Engineer: The target is a DUF6508 domain-containing protein from the Bacillus cereus group.

Target sequence: MKNKESLQEILYRFEKFLYQNEFILNFDYISWGKTEKVDRYIKNENVVKEANLITIKKLLTYHLRMNRFYEGYLCDVIYIGHMSCIIRRLMKIAKDTLNNN

Starting nanobody sequence: QVQLQESGGGLVQAGGSLRLSCAVSGSDLSNYAVGWYRQAPGKQREFVASIIDEDYPYYRDSVKGRFTISRDNAKNTVYLQMNSLKPEDTAVYYCNAIDLRAEDPGDDGRYWGQGTQVTVSS

The two are predicted to dock like this:
């Protein structure tokens, strides 16, 4: 019987998926996080639900980069449901794009 | 090559204060996020605080309000001011530096110091 995949292995594959599919942007995420006050996205689902695709990509980039400096950060973002909210918004944008074709 | 040297540890009574320093040599501090971790005997190493720049310190919850992380780029040094110390803060404190310029989250951009002992007596 195969061992269950660890949380770190799952997060590593998620990160690779994001990079491979152009969800991770090259921009000054530190300055952006201050200007946009990323904490308001974390605290308010409705702000995330209205975000456009570029903002969602910037949020994903920000959280992945912060996880480099703050041990356990990405797990915390997942645990509080913020990452799920981001993913649901991304799927809604994708669905709307396909329907408008 | 980046090297990190911690200092400022020692023995202090509960309620006291200590200031740890992490001196960075071999590169410009402005290129790095610098943080503090600690490890008590028989426990896993745990995150304490990190600072990316002057505007963005980050703390574990158990030290918020008691500890302050700061950086001085001119002196190439990061500080951890520890106030209202408790016996539970007893540990070896390590600083580390992470290269802000690396886009890949690989481990080649992370450096560790040797550690400094902090002992808080009741």
């Amino acid at each position: 019987m195969k061992n269950k995949e660890s949380l770190q292995e799952i997060l590593y594959r998620f990160e690779k998926f994001l990079y491979q599919n152009e969800f991770i942007l090259n921009f000054d995420y530190i300055s952006w996080g201050k200007t946009e006050k990323v904490d308001r996205y974390i605290k308010n689902e409705n702000v995330v639900k209205e975000a456009n695709l570029i903002t969602i990509k910037k949020l994903l980039t920000y959280h992945l980069r912060m996880n480099r400096f703050y041990e356990g950060y990405l797990c915390d973002v997942i645990y509080i449901g913020h990452m799920s909210c981001i993913i649901r918004r991304l799927m809604k944008i994708a669905k709307d794009t396909l329907n408008n074709n | 090559q980046v090297q990190l040297q911690e200092s400022g540890g020692g023995l202090v009574q509960a309620g006291g204060s200590l200031r740890l320093s992490c001196a960075v040599s071999g590169s410009d501090l402005s290129n790095y996020a610098v943080g503090w971790y600690r490890q008590a005997p028989g426990k896993q190493r745990e995150f304490v605080a990190s600072i990316i720049d002057e505007d963005y310190p980050y703390y574990r919850d158990s030290v918020k309000g008691r500890f302050t992380i700061s950086r001085d780029n001119a002196k190439n040094t990061v500080y951890l001011q520890m106030n209202s110390l408790k016996p539970e803060d007893t540990a070896v404190y390590y600083c580390n530096a992470i290269d802000l310029r690396a886009e890949d989250p690989g481990d080649d951009g992370r450096y560790w110091g040797q550690g400094t002992q902090v002992t808080v007596s009741s």

Analyst: The structures and the binding effects discussed here all come from computation; none has been measured.

Engineer: Rate this triple mutant of the starting design: isoleucine 98 to aspartate, proline 105 to serine and arginine 110 to glutamine. Helps, hurts, or neutral?

Analyst: Neutral, by prediction, so the starting design stays the current lead. All three positions, counted straight along the chain, lie in the third CDR loop. The binder's Ile98 rests against the target's Arg68 and Phe69; Asp98 keeps Phe69 and forms a salt bridge with Arg68. Ser105 gives up Pro105's contact with target Tyr19 but makes a backbone hydrogen bond to Arg68. Gln110 loses the bond Arg110's side chain made to the backbone of Arg68, and binder Ala102 loses its backbone bond there too. The new charge pairing may offset those losses.

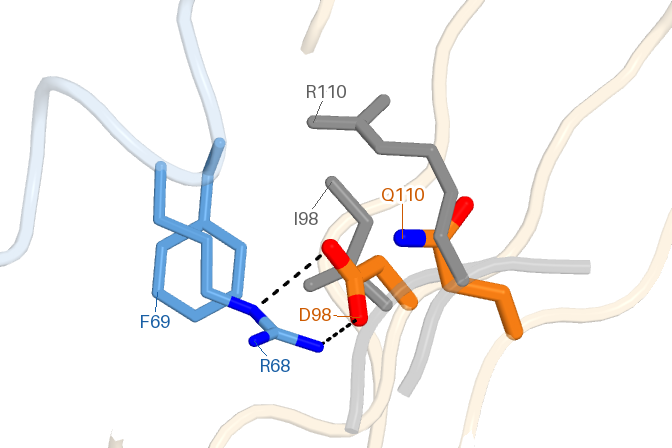
Isoleucine 98 to aspartate and arginine 110 to glutamine near target Arg68 and Phe69, with old side chains gray, new ones orange and the target's residues blue. Each close-up shows one of several predicted models, with close polar atoms joined by dashes; the discussion ignores those that don't recur across predictions.

Engineer: I would be grateful to learn whether the aspartate 55 to asparagine variant is expected to keep, gain or lose binding to the target.

Analyst: It is likely to lose binding, so the lead is unchanged. Asp55, in the second CDR loop, forms a salt bridge with the target's Lys34. The model can't place the mutant reliably, so its new contacts are unknown. The likely reason is charge: asparagine is similar in size but neutral, and cannot pair with a lysine in the same way.

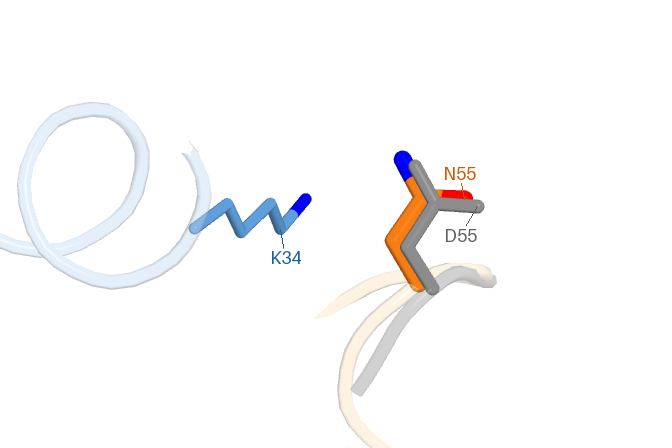
Aspartate 55 to asparagine near target Lys34, with the variant laid onto the earlier design's pose.

Engineer: Indicate whether isoleucine 52 to lysine, aspartate 55 to asparagine and aspartate 104 to proline, made together, raise, lower, or preserve binding to the target.

Analyst: They lower it, according to the predictions, and the lead stands. Ile52, in the second CDR loop, sits among target Ile30, Met66, Phe69 and Tyr70, while Asp104 in the third only grazes Arg68. Again there is no dependable pose for the mutant. Asparagine 55 was unfavorable alone, so it may account for much of this. Lysine 52 would also put a positive charge in a largely greasy patch, but its share can't be separated.

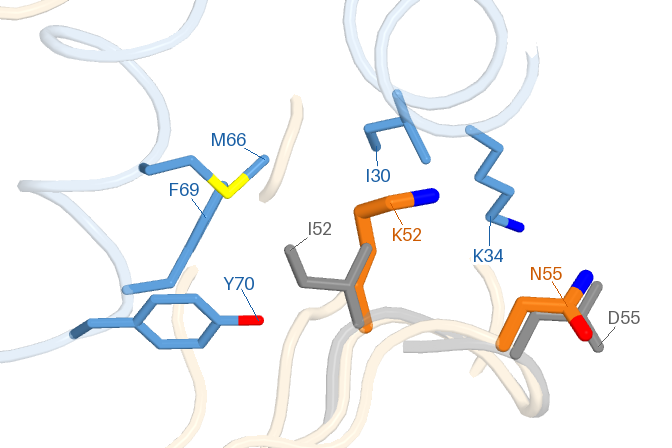
Isoleucine 52 to lysine and aspartate 55 to asparagine near target Ile30, Lys34, Met66, Phe69 and Tyr70, with the variant laid onto the earlier design's pose.

Engineer: Would tyrosine 56 to histidine strengthen how the binder grips the target?

Analyst: No, binding is predicted to stay roughly where it was, and the lead doesn't change. Tyr56, in the second CDR loop, lies against target Lys34. His56 keeps that contact, and its backbone gains a hydrogen bond to target Tyr70. Histidine is smaller but still a flat aromatic ring, which may be why it can stand in here.

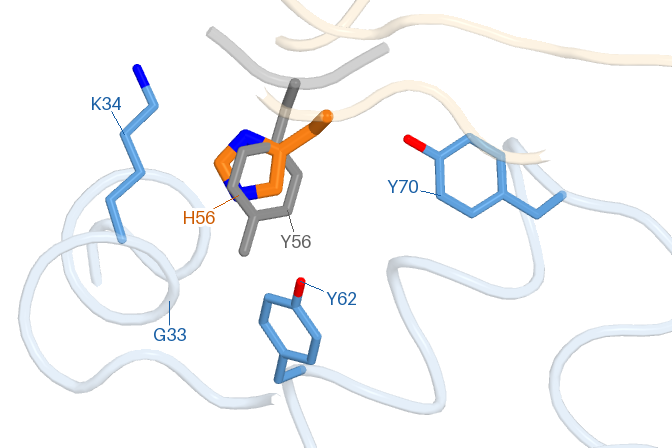
Tyrosine 56 to histidine near target Gly33, Lys34, Tyr62 and Tyr70.

Engineer: Do alanine 33 to leucine, aspartate 53 to proline and leucine 100 to isoleucine together weaken or strengthen binding to the target?

Analyst: They weaken it, by prediction, so the lead is kept. Ala33, in the first CDR loop, and Leu100, in the third, both touch target Phe69. Asp53, in the second, forms a salt bridge with Lys34, as Asp55 does. The mutant has no reliable pose. Proline carries no charge, so losing the Asp53 pairing is a plausible cause, though the bulkier Leu33 may contribute as well.

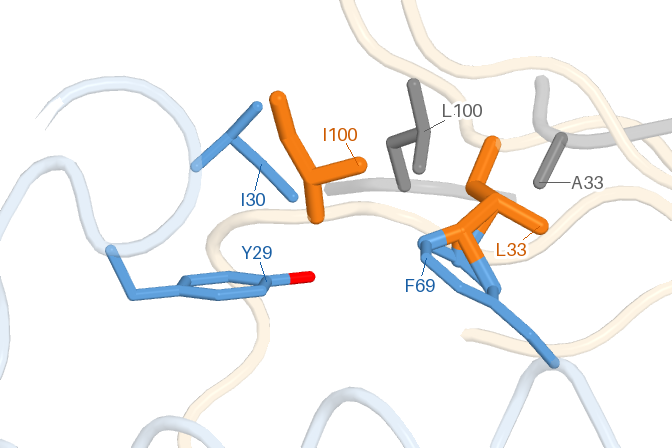
Leucine 100 to isoleucine and alanine 33 to leucine near target Tyr29, Ile30 and Phe69.

Engineer: Is proline 57 to isoleucine expected to be affinity-enhancing or affinity-reducing?

Analyst: It is expected to be enhancing, and by a large margin. This mutant becomes the current lead, so Ile57 is carried forward. Yet residue 57, in the second CDR loop, has no lasting contact with the target before or after. The changes are elsewhere: binder Tyr58 reaches target Met66, Leu100 gains a backbone hydrogen bond to Tyr29, and Glu103 gains a hydrogen bond to Asn26, while Ser50 loses its contact with Tyr70. The contacts don't explain directly why so large a gain follows.

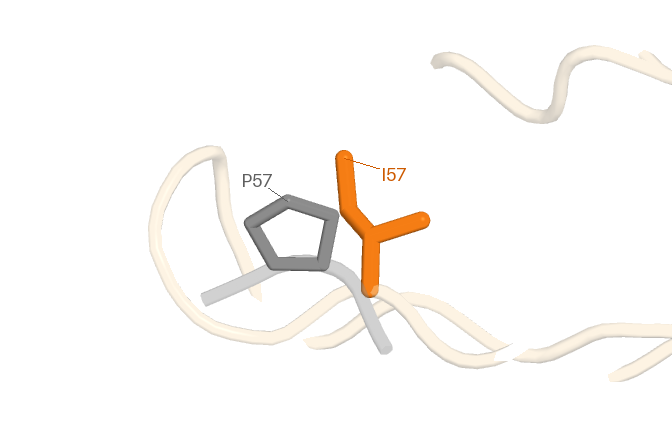
Proline 57 to isoleucine, with no target residue close enough to be drawn.

Engineer: Rate tyrosine 58 to glycine on this new lead: helps, hurts, or neutral?

Analyst: Neutral, in the model, so Tyr58 stays for now. It sits at the end of the second CDR loop, against target Met66 and Tyr70. Gly58 has no side chain and keeps only a faint touch on Tyr70. Around it, binder Ser50 regains Tyr70 and Tyr56 makes a backbone hydrogen bond to the same residue, though Ile52 loses Ile30. The neighbors' gains may make up for the missing ring.

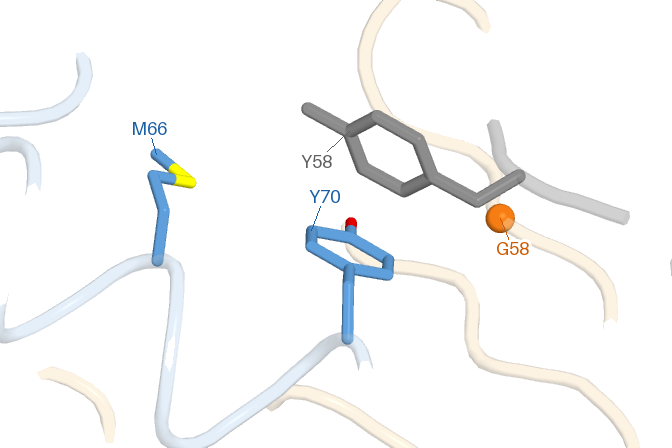
Tyrosine 58 to glycine near target Met66 and Tyr70.

Engineer: I would like to know whether the glutamate 103 to tyrosine variant is expected to keep, gain or lose binding to the target.

Analyst: It is likely to keep it, leaving the lead as it is. Glu103, in the third CDR loop, has backbone hydrogen bonds to target Tyr19 and Arg65, and also bonds to Asn26. Tyr103 keeps both backbone bonds. Its side chain hydrogen-bonds to the backbone of Ile24 and lies along Ile24, Leu25 and Asn26. Nearby, some bonds to Arg65 and Arg68 appear as other Arg68 contacts go. The preserved backbone bonds fit the steady result.

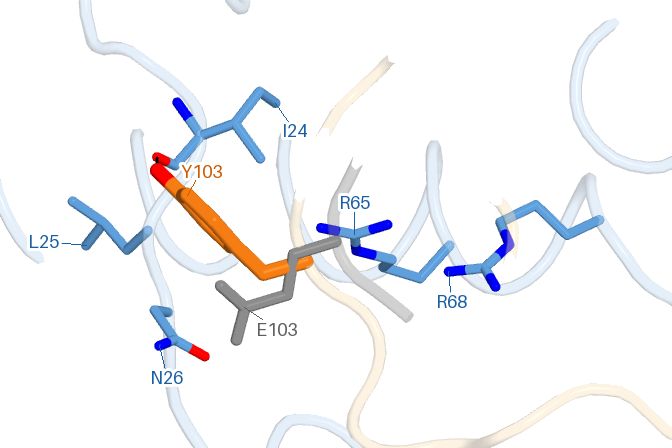
Glutamate 103 to tyrosine near target Ile24, Leu25, Asn26, Arg65 and Arg68.

Engineer: Indicate whether tyrosine 56 to tryptophan raises, lowers, or preserves binding to the target.

Analyst: It lowers it sharply, by prediction, and the lead is retained. Trp56 still meets the same target residues as Tyr56 in this lead: Ile30, Lys34 and Met66. The losses fall on other binder residues. Ile52 leaves Ile30, Asp55 no longer lies against Lys34, and Asp104 drops its backbone hydrogen bond to Arg68. Tryptophan's extra bulk may disturb these neighbors, though the lost contacts look modest for so large a drop.

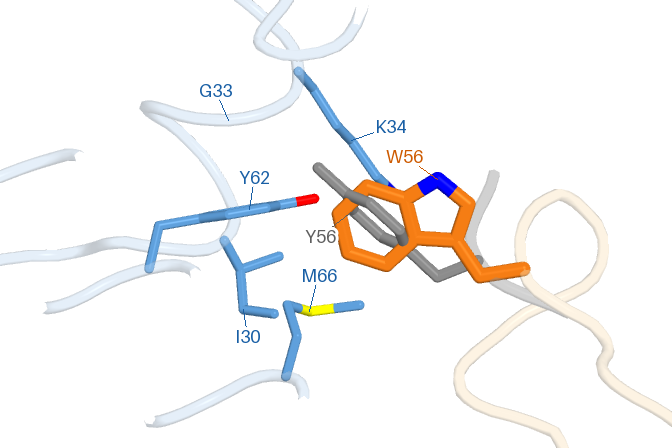
Tyrosine 56 to tryptophan near target Ile30, Gly33, Lys34, Tyr62 and Met66.

Engineer: Would tyrosine 56 to aspartate, tyrosine 58 to aspartate and glutamate 103 to glutamine together strengthen how the binder grips the target?

Analyst: No, they are predicted to weaken the grip severely, so none is adopted. The model offers no trustworthy pose. Tyr56 touches Ile30 and Met66 as well as Lys34, and Tyr58 also touches Met66. Aspartate is small and charged, a poor replacement for an aromatic ring beside greasy residues. That is the likelier trouble, but this mutant alone can't divide the blame.

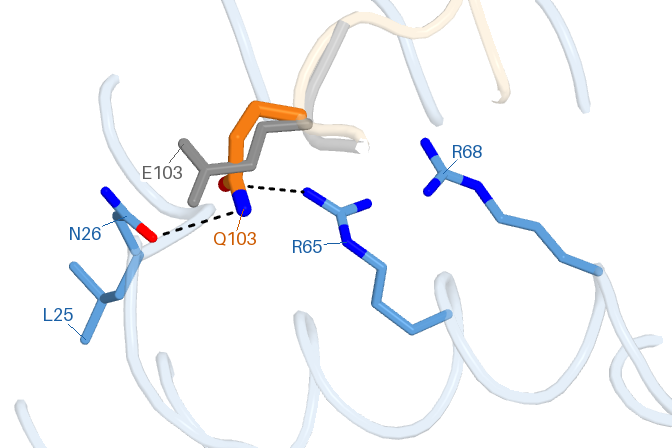
Glutamate 103 to glutamine near target Leu25, Asn26, Arg65 and Arg68.

Engineer: Do tyrosine 56 to histidine, leucine 100 to isoleucine and glutamate 103 to glutamine weaken or strengthen binding to the target?

Analyst: Neither; the prediction is steady, and the lead holds. His56 gives up Ile30 and Lys34, keeps Met66 and hydrogen-bonds to target Tyr62. Ile100 retains Leu100's contact with Phe69 and its backbone bond to Tyr29. Gln103 keeps Asn26 and the backbone bond to Arg65 but loses the one to Tyr19. Binder Asp55 also loses its packing against Lys34. Since Gln103 is tolerated here, the aspartates look more suspect in the previous mutant.

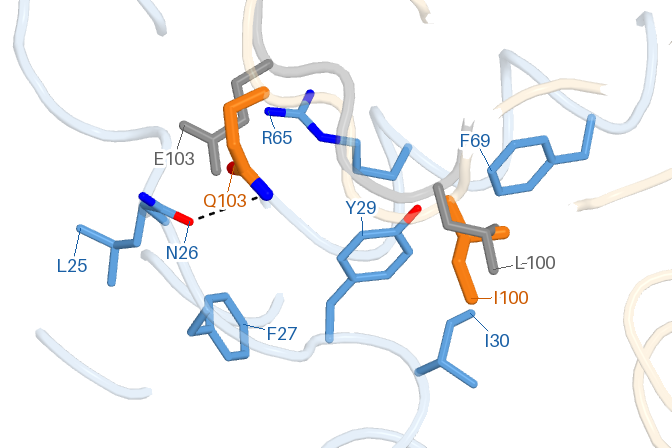
Glutamate 103 to glutamine and leucine 100 to isoleucine near target Leu25, Asn26, Phe27, Tyr29, Ile30, Arg65 and Phe69.

Engineer: Are serine 50 to alanine, aspartate 104 to serine and arginine 110 to histidine expected to be affinity-enhancing or affinity-reducing?

Analyst: They are expected to be reducing, so the lead remains. Each position loses a hydrogen bond: Ser50's side chain to the backbone of target Phe69, Asp104's backbone to Arg68, and Arg110's side chain to the backbone of Arg68. Alanine has no polar group to replace serine's. Binder Phe47, Tyr56 and Asp108 each lose a contact as well, while Pro105 gains one with Glu15. The combined losses fit the drop, but no single mutation can be blamed.

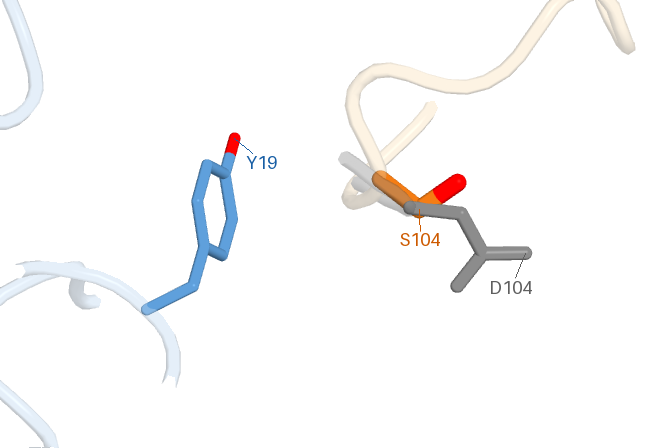
Aspartate 104 to serine near target Tyr19.

Engineer: Rate glutamate 103 to tryptophan: helps, hurts, or neutral?

Analyst: Neutral, as predicted, with no change of lead. Trp103 keeps the backbone hydrogen bonds to target Tyr19 and Arg65. Its large ring system covers Ile24, Leu25, Asn26 and Arg65, in place of glutamate's hydrogen bond to Asn26. Binder Asp99 and Ala102 gain backbone bonds, but Ala102 and Asp104 lose theirs to Arg68. Added greasy contact may simply balance lost polar contact.

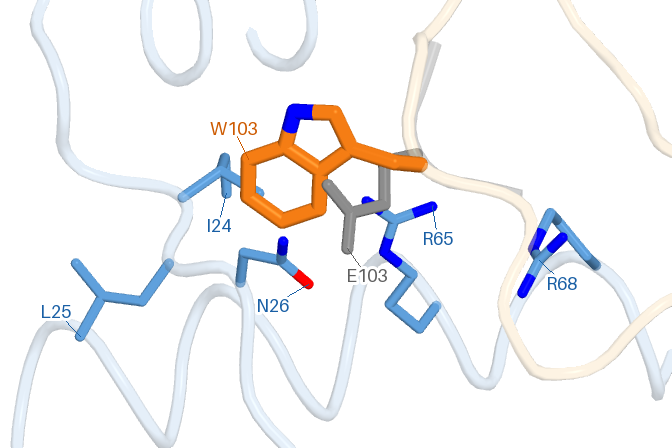
Glutamate 103 to tryptophan near target Ile24, Leu25, Asn26, Arg65 and Arg68.

Engineer: Is the variant with tyrosine 58 to glycine, glutamate 103 to threonine and proline 105 to methionine expected to keep, gain or lose binding to the target?

Analyst: It is likely to gain binding, and it becomes the current lead, with Gly58, Thr103 and Met105 joining Ile57. Pro105 touches only target Tyr19; Met105 extends across Tyr12, Glu15, Lys16 and Tyr19. Thr103 keeps both backbone hydrogen bonds and its contact with Asn26, though not glutamate's hydrogen bond there. Gly58 was neutral alone. Methionine's longer, greasy side chain is a plausible source of the gain, but neither it nor Thr103 has been tested singly.

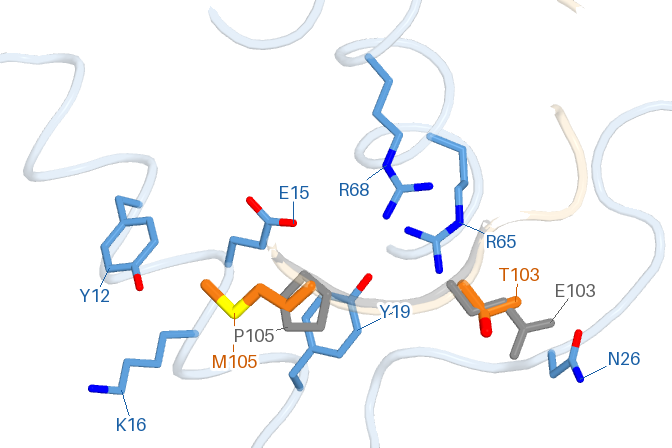
Glutamate 103 to threonine and proline 105 to methionine near target Tyr12, Glu15, Lys16, Tyr19, Asn26, Arg65 and Arg68.

Engineer: Indicate whether tyrosine 56 to histidine, alanine 102 to serine and aspartate 108 to leucine raise, lower, or preserve binding to the target.

Analyst: They lower it, in the predictions, so the lead is unchanged. His56 keeps most of Tyr56's contacts but loses the side chain's hydrogen bond to the backbone of target Ile30. Ser102 keeps Ala102's backbone bond to Arg68. Leu108 trades Asp108's packing against Arg68 for a backbone bond to it. Meanwhile, binder Thr103 loses its backbone bonds to Tyr19 and Arg65, which may matter most, though which mutation causes that is unclear.

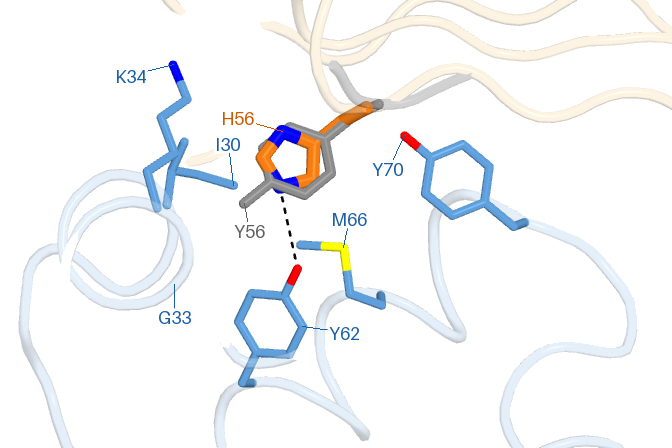
Tyrosine 56 to histidine near target Ile30, Gly33, Lys34, Tyr62, Met66 and Tyr70.

Engineer: Would alanine 33 to leucine, tyrosine 56 to glutamate and isoleucine 98 to phenylalanine strengthen how the binder grips the target?

Analyst: No, a much weaker grip is predicted, and the lead stays put. The mutant has no dependable pose. In the lead, Ala33 and Ile98 both touch target Phe69, and Tyr56 bridges Ile30, Lys34, Tyr62, Met66 and Tyr70. Glutamate lacks the ring and brings charge beside Ile30 and Met66, a likely problem. The larger side chains at 33 and 98 may add crowding, but the effects can't be separated.

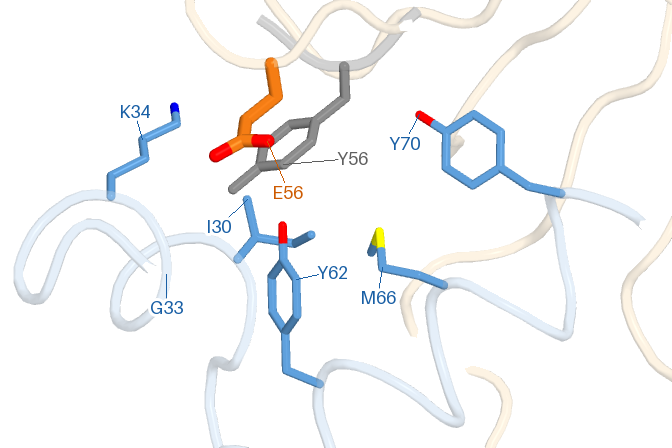
Tyrosine 56 to glutamate near target Ile30, Gly33, Lys34, Tyr62, Met66 and Tyr70.

Engineer: Do isoleucine 98 to alanine, arginine 101 to tyrosine and aspartate 108 to proline weaken or strengthen binding to the target?

Analyst: They strengthen it, by prediction, and all three enter the lead. Arg101 has no steady partner on the target; Tyr101 hydrogen-bonds to Asp28 and lies against Tyr29 and Ile30. Ala98 still touches Phe69, and Pro108 still touches Arg68. Binder Ile52, Asp104 and Gly106 gain backbone hydrogen bonds to Tyr70, Tyr19 and Glu15, while Ile52 leaves Phe69. Tyrosine's aromatic, polar side chain suits its new surroundings, but the gain belongs to the set.

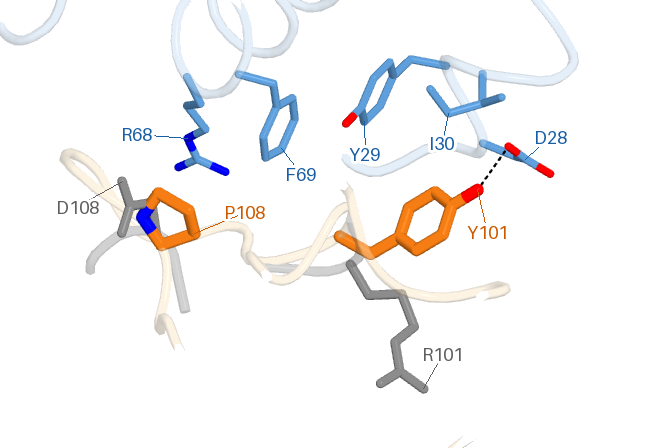
Arginine 101 to tyrosine and aspartate 108 to proline near target Asp28, Tyr29, Ile30, Arg68 and Phe69.

Engineer: Which design finishes best, and what does this target want from a binder?

Analyst: That last mutant is the best overall, predicted to bind far better than the start. It carries Ile57, Gly58, Ala98, Tyr101, Thr103, Met105 and Pro108.

Final nanobody sequence: QVQLQESGGGLVQAGGSLRLSCAVSGSDLSNYAVGWYRQAPGKQREFVASIIDEDYIGYRDSVKGRFTISRDNAKNTVYLQMNSLKPEDTAVYYCNAADLYATDMGDPGRYWGQGTQVTVSS

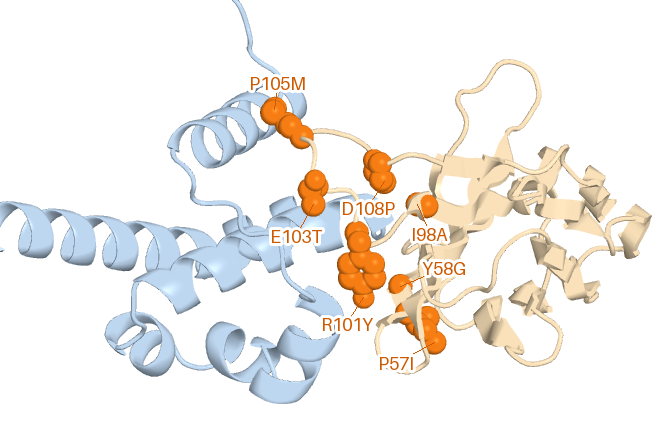
The whole final complex, with the target pale blue, the binder pale orange and the side chains that differ from the start shown as orange spheres.

The predictions favor acids at binder positions 53 and 55, facing target Lys34. The evidence is firmest at 55, where neutral asparagine hurts alone; proline 53 was seen only in company.

At 56 they favor tyrosine. Histidine is neutral alone but appears in one losing set, tryptophan is much worse alone, and acids appear only in badly losing sets. Position 52 seems to want a greasy side chain, though lysine was never tested alone.

Near Phe69, a small residue at 33 looks prudent, since leucine occurs only in losing sets. Position 98 accepts alanine or aspartate, while phenylalanine appears in a losing set. Leucine or isoleucine can serve at 100.

In the third CDR loop, tyrosine at 101 and methionine at 105 add contact along Asp28 to Ile30 and Tyr12 to Tyr19, each within a winning set. Position 103 tolerates varied side chains, perhaps because much of its role is played by its backbone. Ser50 and Asp104 are best left alone until tested singly.

Finally, isoleucine for proline at 57 gives a large predicted gain without touching the target, so positions beside the interface deserve testing too.